# Nanobody mutations against a Phaeodactylibacter DinB family protein

Target, a DinB family protein from Phaeodactylibacter: MSKKKTLKHLDRADQRLSALLRHLDSRDNATLNQQPSTGGWSVIQIMHHLILAEKASLGYVQKKLSFNPTLKKAGIAAEYRLQLVNLLFLLPKPFQAPAGVGDEALPKEADYQTTKEEWLNNRRALRAFLADLPDERFGRELYKHPLAGKMTLSGMVRFFGTHVKRHLGQIDRTLKDVEA

Starting nanobody, numbered sequentially: QVQLVESGGGSVQAGGSLRLSCAASGSTSEIFAMGWFRQAPGKEREGVAALNTNLGITYYANSVKGRFTVSLDNAKNTVYLQMNSLKPEDTALYYCAAADGWWFGTISTRFYQYWGQGTQVTVSA

Computed backbone of the complex, before any changes:
């Protein structure tokens, strides 16, 4: 996958994030920090879960680059594995991926505007990192997906988008519960 | 090629403390998570505590929360398990494990590729 295609995937992921944030902007901190009556994460906690997964993913890639310039060229199997994982998220039975970021990492409470700015800043840093990276790196197995295994940076960026999409239903259910 | 060497095991009385250490060597640039597991006689190996080596995020089994603390010395690629308020039920062979994936906040054995030989912890009543 070329750098240009990867940045186009990031554009789409950023458009999804922007739409989510505009949807949340109308709520106050009390609503966004309230956990649902059935238990589970507040909207703020879901946001931090997504943020930390993205931070950890970028940290993984940066560590790989710092020590090992010899990386395997990504094959077609990586694309099939990612497509299979994406299809599993569409099934009616909930597919539970292993939690990459658990409760101990999530704040009990946080300011929405601060959380929003952290996410946007992290996405800008990701874009700068990708833009600065030599094009030949984009064909290599620089990333590892929790379920699909090793893949390219294009796969990582697509995962960021589908990971947000997977949690949109959870966010909407949480809002309905706390606003009832 | 990652090698994990545990140390710090031994015998203590209930209520006592022990500190386990696990030093990683070899291809340590491939380590993104480290954790502790244990196996008592006649039981399955179970997760105890784990952390992500880059972010420092930790996870604990419910049975050890508040009593055990996992920590990391990144410069030495060494993970520690501080075990306080020990109970006879904590008696087990304790294993260090390491994973080559970025996600780490799980104490499931399936995510760990490298394992040490284990160090015995015995807690007498």
């Amino acid at each position: 996958m070329s750098k240009k295609k990867t940045l186009k995937h990031l554009d789409r992921a950023d458009q999804r994030l922007s739409a989510l944030l505009r949807h949340l902007d109308s709520r106050d901190n009390a609503t966004l920090n309230q956990q649902p009556s059935t238990g589970g994460w507040s909207v703020i906690q879901i946001m931090h879960h997504l943020i930390l997964a993205e931070k950890a993913s970028l940290g993984y890639v940066q560590k790989k680059l710092s020590f090992n310039p010899t990386l395997k060229k990504a094959g077609i199997a990586a694309e099939y594995r990612l497509q299979l994982v994406n299809l599993l998220f569409l099934l009616p039975k909930p597919f539970q991926a292993p939690a990459g970021v658990g409760d101990e990492a999530l704040p009990k409470e946080a300011d929405y505007q601060t959380t929003k700015e952290e996410w946007l800043n992290n996405r800008r840093a990701l874009r700068a990192f990708l833009a600065d990276l030599p094009d030949e790196r984009f064909g290599r197995e620089l990333y590892k997906h929790p379920l699909a295994g090793k893949m390219t940076l294009s796969g990582m960026v697509r995962f960021f988008g589908t990971h947000v999409k997977r949690h949109l239903g959870q966010i909407d259910r949480t809002l309905k519960d706390v606003e009832a | 090629q990652v090698q994990l060497v545990e140390s710090g095991g031994g015998s203590v009385q209930a209520g006592g403390s022990l500190r386990l250490s696990c030093a990683a060597s070899g291809s340590t640039s491939e380590i993104f998570a480290m954790g502790w597991f244990r196996q008592a006689p006649g039981k399955e190996r179970e997760g105890v505590a784990a952390l992500n080596t880059n972010l420092g995020i930790t996870y604990y089994a419910n049975s050890v929360k508040g009593r055990f603390t996992v920590s990391l010395d990144n410069a030495k690629n060494t993970v520690y398990l501080q075990m306080n308020s020990l109970k006879p039920e904590d008696t087990a062979l304790y294993y260090c494990a390491a994973a080559d994936g970025w996600w780490f906040g799980t104490i499931s054995t399936r995510f760990y590729q490298y394992w040490g030989q284990g160090t015995q912890v015995t807690v007498s009543a």

All structures and binding effects described here were computed by prediction, not measured in a laboratory.

## Leu55Ile, Ile57Thr and Trp102Pro

In the binder's CDR2, Leu55 contacted target Ala56 and Ile57 contacted target Ala105. In CDR3, Trp102 lay against target Ala53, Ala56, Ser57, Tyr60, Tyr143 and Pro146, hydrogen-bonding to Tyr143 and the Lys144 backbone.

The variant came out ahead in the prediction and became the baseline. In a shifted pose, Ile55 added target Lys55, Thr57 moved to target Leu52, and Pro102 covered much of the tryptophan's patch. Binder Phe104 gained target Pro146 and Phe159, and binder Phe111 gained target Leu147. Compact, rigid proline may have let these aromatics settle, although no mutation was tested alone.

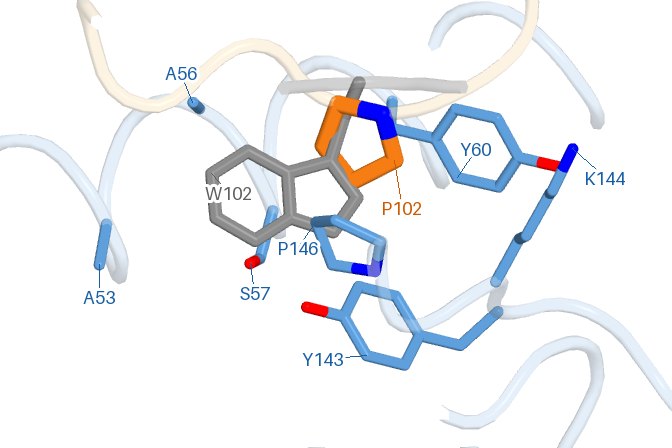
Trp102Pro beside target Ala56, Tyr60, Tyr143 and Pro146, with the old side chain gray, the new one orange and target residues blue. Only one of the repeated predictions is pictured each time, with dashes for its possible hydrogen bonds; some don't hold up in repeat predictions, and the text doesn't count them.

## Ile31Asp and Thr57Met

Binder Ile31, in CDR1, made a backbone hydrogen bond to target Lys63, while Thr57 rested on target Leu52.

This was a far poorer predicted binder. No reliable pose emerged, leaving it unclear whether the added charge or the longer side chain was responsible.

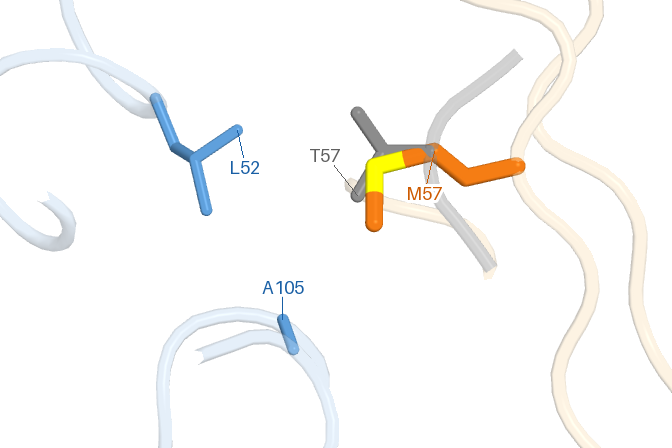
Thr57Met with target Leu52 and Ala105.

## Ser29Gly, Phe32Thr and Tyr59Leu

Binder Ser29 touched target Phe67, Phe32 lay against target Tyr60 and Lys63, and CDR2's Tyr59 met target Glu104.

These mutations were expected to reduce affinity. Leu59 added target Ala105, but Gly29 only grazed Phe67, Thr32 lost Lys63, and binder Phe111 left target Leu147. The smaller CDR1 side chains probably covered the target helix less well.

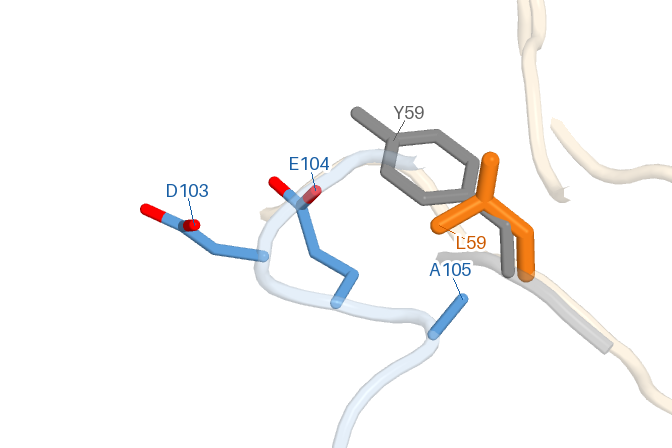
Tyr59Leu with target Asp103, Glu104 and Ala105.

## Ser29Ile, Phe32Ile and Asp100Trp

Binder Ser29 and Phe32 contacted target Phe67, Tyr60 and Lys63, and CDR3's Asp100 formed a salt bridge with target Lys144.

The combination was predicted to be severely damaging. Without a dependable pose, losing the aromatic ring and the charge pair remained only a plausible explanation.

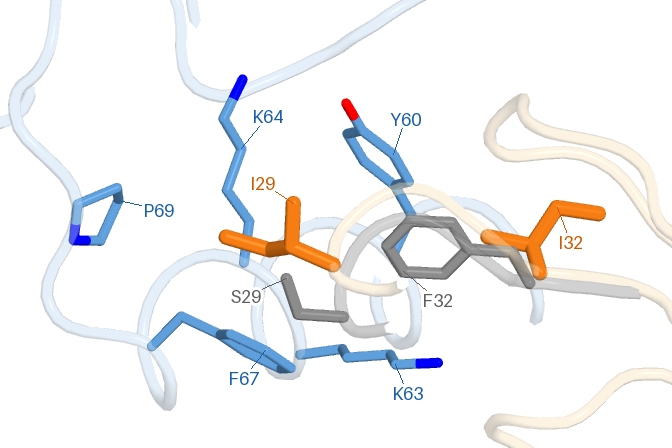
Ser29Ile and Phe32Ile with target Tyr60, Lys63 and Phe67.

## Ser29Trp and Tyr59Val

Binder Ser29 sat against target Phe67, and Tyr59 against target Glu104.

The pair was predicted to be tolerated, with little change, and the baseline stayed. Trp29 kept Phe67, while Val59 touched Glu104 and Ala105. Both positions apparently allowed different sizes, unless opposing effects cancelled.

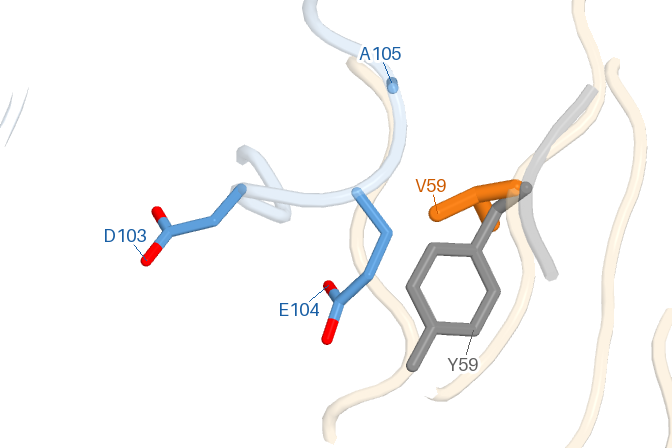
Tyr59Val with target Asp103, Glu104 and Ala105.

## Asn54Asp and Phe104Ile

Binder Asn54, in CDR2, hydrogen-bonded to the target's Gly59 backbone. Phe104 filled a hydrophobic patch of target Ala53, Ala56, Pro146 and Phe159.

The variant came out behind in the prediction. Asp54 lost the bond, consistent with aspartate lacking asparagine's donor group, and Ile104 reached only target Leu52 and Ala53. Binder Ile31 and Ile55 also lost contacts, and new polar interactions from binder Asp100 apparently did not compensate.

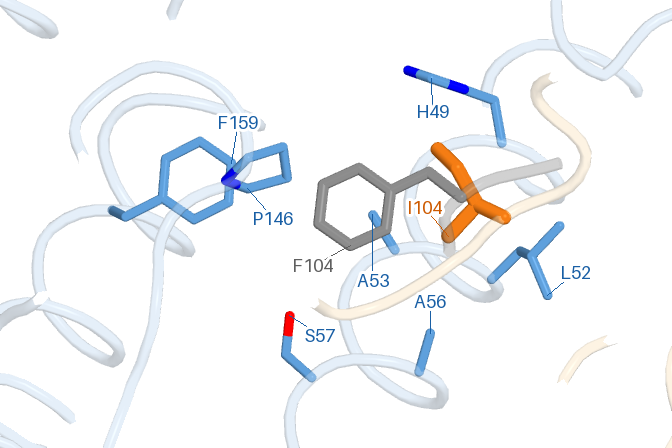
Phe104Ile with target Leu52, Ala53, Ala56, Pro146 and Phe159.

## Ser29Tyr, Gly101Phe and Pro102Ile

Binder Ser29 touched target Phe67. Gly101 skimmed target Tyr60 and Lys144, while Pro102 contacted both, plus Ala56, Tyr143 and Pro146.

Predicted affinity fell sharply. Tyr29 kept Phe67, but Phe101 took over the proline's site and Ile102 had no stable contact. Binder Phe104 lost target Ala53 and Ala56, suggesting that the rearranged CDR3 fitted less well.

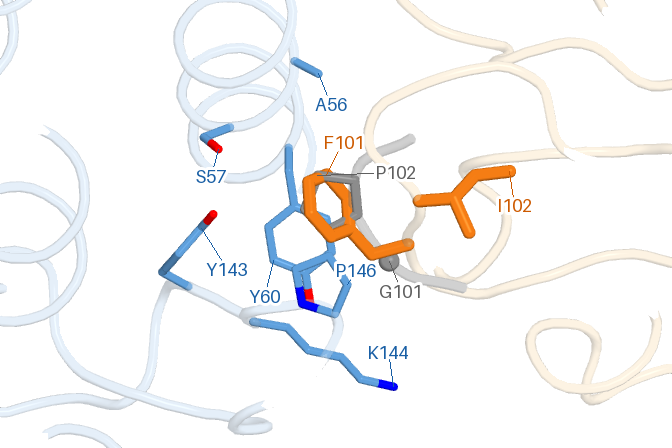
Gly101Phe and Pro102Ile with target Ala56, Tyr60, Tyr143, Lys144 and Pro146.

## Asn54Gly and Tyr59Lys

Binder Asn54 bonded to the target's Gly59 backbone, and Tyr59 leaned on target Glu104.

The prediction put this variant far behind. Lys59 formed a salt bridge with Glu104 and binder Thr53 bonded to target Lys63, but Gly54 lost the Gly59 bond. An exposed charge pair may have been poor compensation for that bond and glycine's added flexibility.

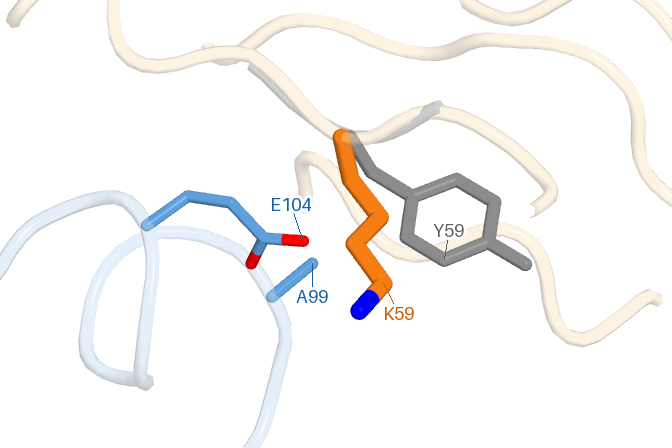
Tyr59Lys with target Ala99 and Glu104, the old binder overlaid on the new pose.

## Asn52Asp and Thr106Ala

Binder Asn52, in CDR2, only brushed target Ala56, and CDR3's Thr106 had no lasting target contact.

The mutations were expected to enhance affinity and entered the baseline. Asp52 remained marginal, and Ala106 lightly touched target Asp103 and Glu104. Binder Tyr59 gained target Ala105, which also formed a backbone-to-backbone hydrogen bond with binder Gly105. The smaller residue at 106 may have let the backbones approach.

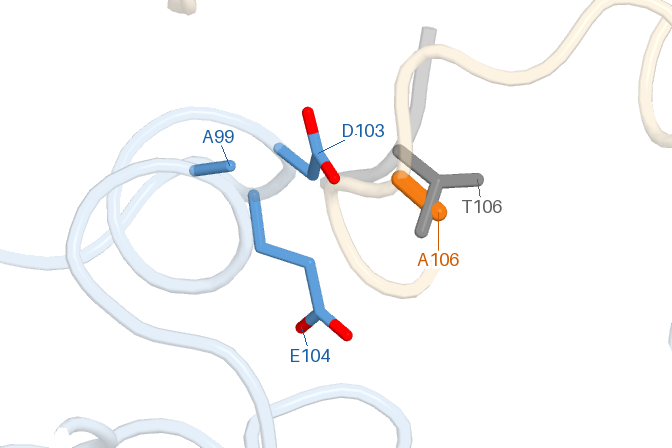
Thr106Ala with target Ala99, Asp103 and Glu104.

## Tyr59Arg and Asp100Trp

Binder Tyr59 now hydrogen-bonded to the target's Gly102 backbone and lay along Asp103, Glu104 and Ala105. Asp100 paired with target Lys144.

The result was a much poorer predicted binder. Salt bridges formed from Arg59 to target Asp103 and from binder framework Lys65 to target Glu104. Trp100 still touched Lys144, but without charge pairing, and the backbone bonds of binder residues 59 and 105 to the target vanished. Those losses probably outweighed the new bridges.

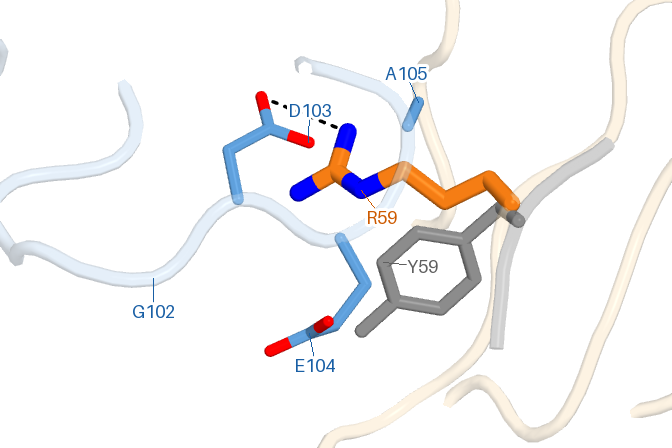
Tyr59Arg with target Gly102, Asp103, Glu104 and Ala105.

## Phe32Trp and Asp100Asn

Binder Phe32 contacted target Tyr60 and Lys63, and Asp100 held the salt bridge to target Lys144.

This pair was predicted to be highly damaging. Trp32 kept both partners and Asn100 hydrogen-bonded to Lys144, but binder Ser29 lost target Phe67 and binder Gly105 lost its backbone bond. Either the lost charge or the larger ring could have unsettled the interface.

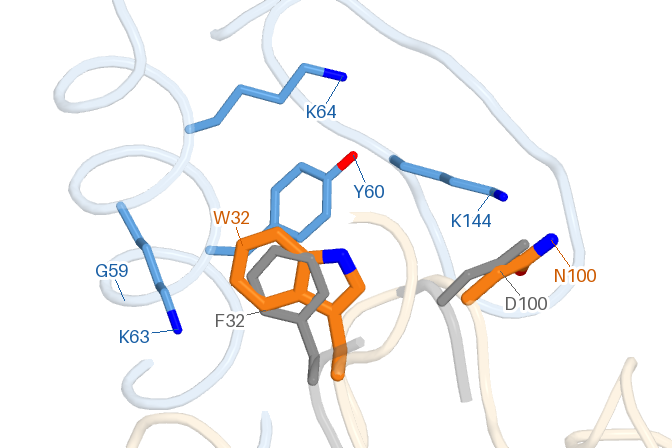
Phe32Trp and Asp100Asn with target Tyr60, Lys63 and Lys144.

## Gly101Ala and Tyr112Phe

In the binder's CDR3, Gly101 made glancing contact with target Tyr60 and Lys144, while Tyr112 had no consistent partner.

The variant was predicted to be advantageous and became the baseline. Ala101 nestled against target Lys144 and Pro146, whereas Phe112 remained unengaged. The added methyl probably filled a small gap and stiffened the loop, though Phe112 may have contributed indirectly.

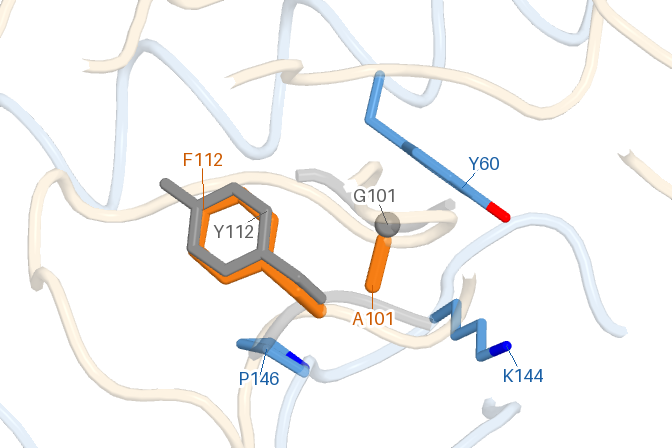
Gly101Ala and Tyr112Phe with target Tyr60, Lys144 and Pro146.

## Pro102Trp and Arg110Leu

Binder Pro102 sat against target Ala56, Ser57, Tyr60, Tyr143 and Lys144. Arg110, also in CDR3, skimmed target Leu147.

The variant fell far behind in the prediction. The pose shifted, Leu110 stayed peripheral, and Trp102 merely grazed target Pro146. Binder Tyr59 lost target Gly102 and Glu104, and binder Phe104 lost target Ala56. The original tryptophan apparently no longer fitted the remodelled interface.

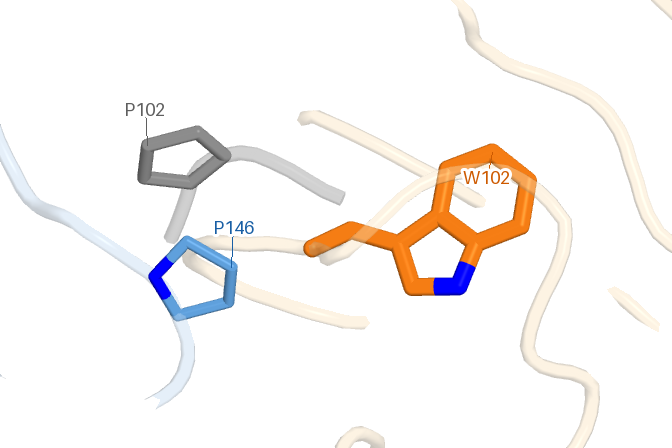
Pro102Trp with target Pro146, the old binder overlaid on the new pose.

## Ser29His and Pro102Trp

Binder Ser29 touched target Phe67, and Pro102 occupied the site around target Tyr60 and Tyr143.

Affinity was expected to drop steeply. His29 kept Phe67, but the pose moved and Trp102 again only brushed target Pro146. Binder Tyr59, Ala101 and Phe104 all lost contacts. The repeated pattern implicated the shared mutation, Pro102Trp.

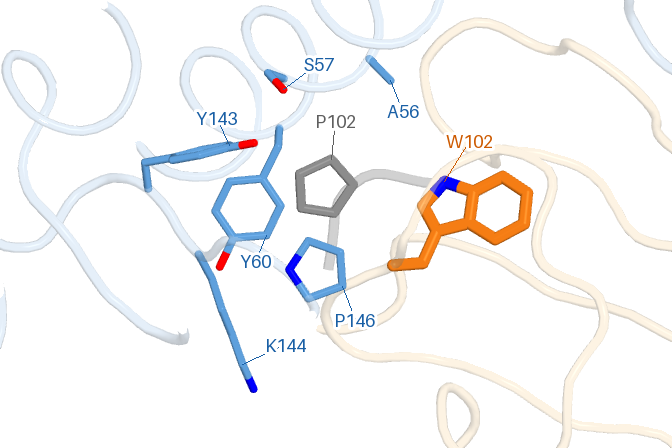
Pro102Trp with target Ala56, Tyr60, Tyr143, Lys144 and Pro146.

## Asp52Met, Pro102Tyr and Phe111Trp

Binder Asp52 grazed target Ala56, Pro102 spanned target Ala56, Ser57, Tyr60, Tyr143 and Lys144, and Phe111 covered target Pro146 and Leu147.

This was a far weaker predicted binder. Met52 and Trp111 kept their predecessors' contacts, but Tyr102 reached only target Ala56, Gly59 and Tyr60. The hydrogen bonds from binder Tyr59 and Gly105 disappeared, suggesting again that bulk at 102 disturbed its surroundings.

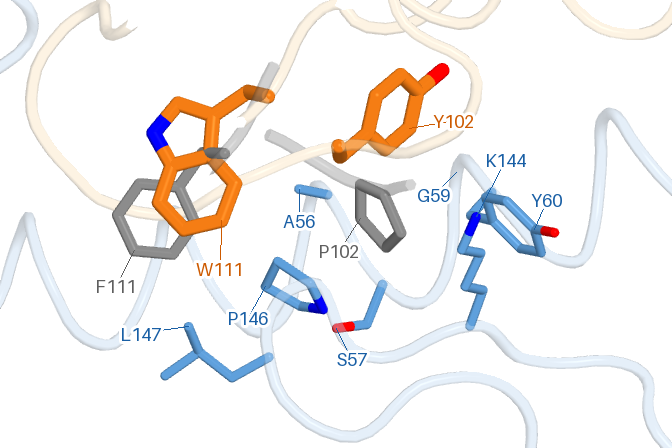
Pro102Tyr and Phe111Trp with target Ala56, Tyr60, Pro146 and Leu147.

## The final design and what the target favors

The best design carried Asn52Asp, Leu55Ile, Ile57Thr, Gly101Ala, Trp102Pro, Thr106Ala and Tyr112Phe. It was a far better predicted binder than the start, with a confidently modelled interface.

Final sequence: QVQLVESGGGSVQAGGSLRLSCAASGSTSEIFAMGWFRQAPGKEREGVAALDTNIGTTYYANSVKGRFTVSLDNAKNTVYLQMNSLKPEDTALYYCAAADAPWFGAISTRFFQYWGQGTQVTVSA

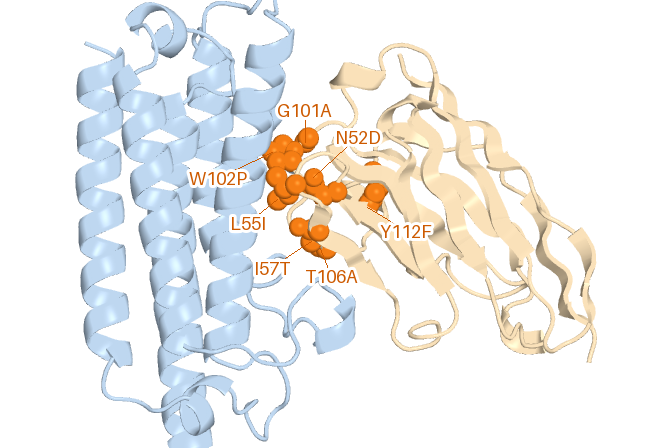
The final complex, with the target pale blue, the binder pale orange and mutated side chains as orange spheres.

The predictions favored a compact CDR3 core: binder Ala101 against target Lys144 and Pro146, Pro102 against target Tyr60 and Tyr143, and acidic Asp100 paired with target Lys144. Binder Phe104 and Phe111 supplied aromatic cover for the hydrophobic surface around target Pro146, Leu147 and Phe159.

Along the target's Leu52–Phe67 stretch, they favored binder Phe32 on Tyr60 and Lys63, an Asn54 donor for the Gly59 backbone, and modestly sized Ile55 and Thr57. Small Ala106 accompanied backbone pairing of binder Gly105 and Ile107 with target Ala105 and Asp103. Binder positions 29 and 59 showed some latitude, though Tyr59 ended with a hydrogen bond to target Gly102.

The predictions disfavored bulk at binder 101 or 102, replacing Asp100, Asn54 or Phe32, and positive charge at 59, even when it formed a salt bridge. Because mutations always came in groups, these preferences remained inferences.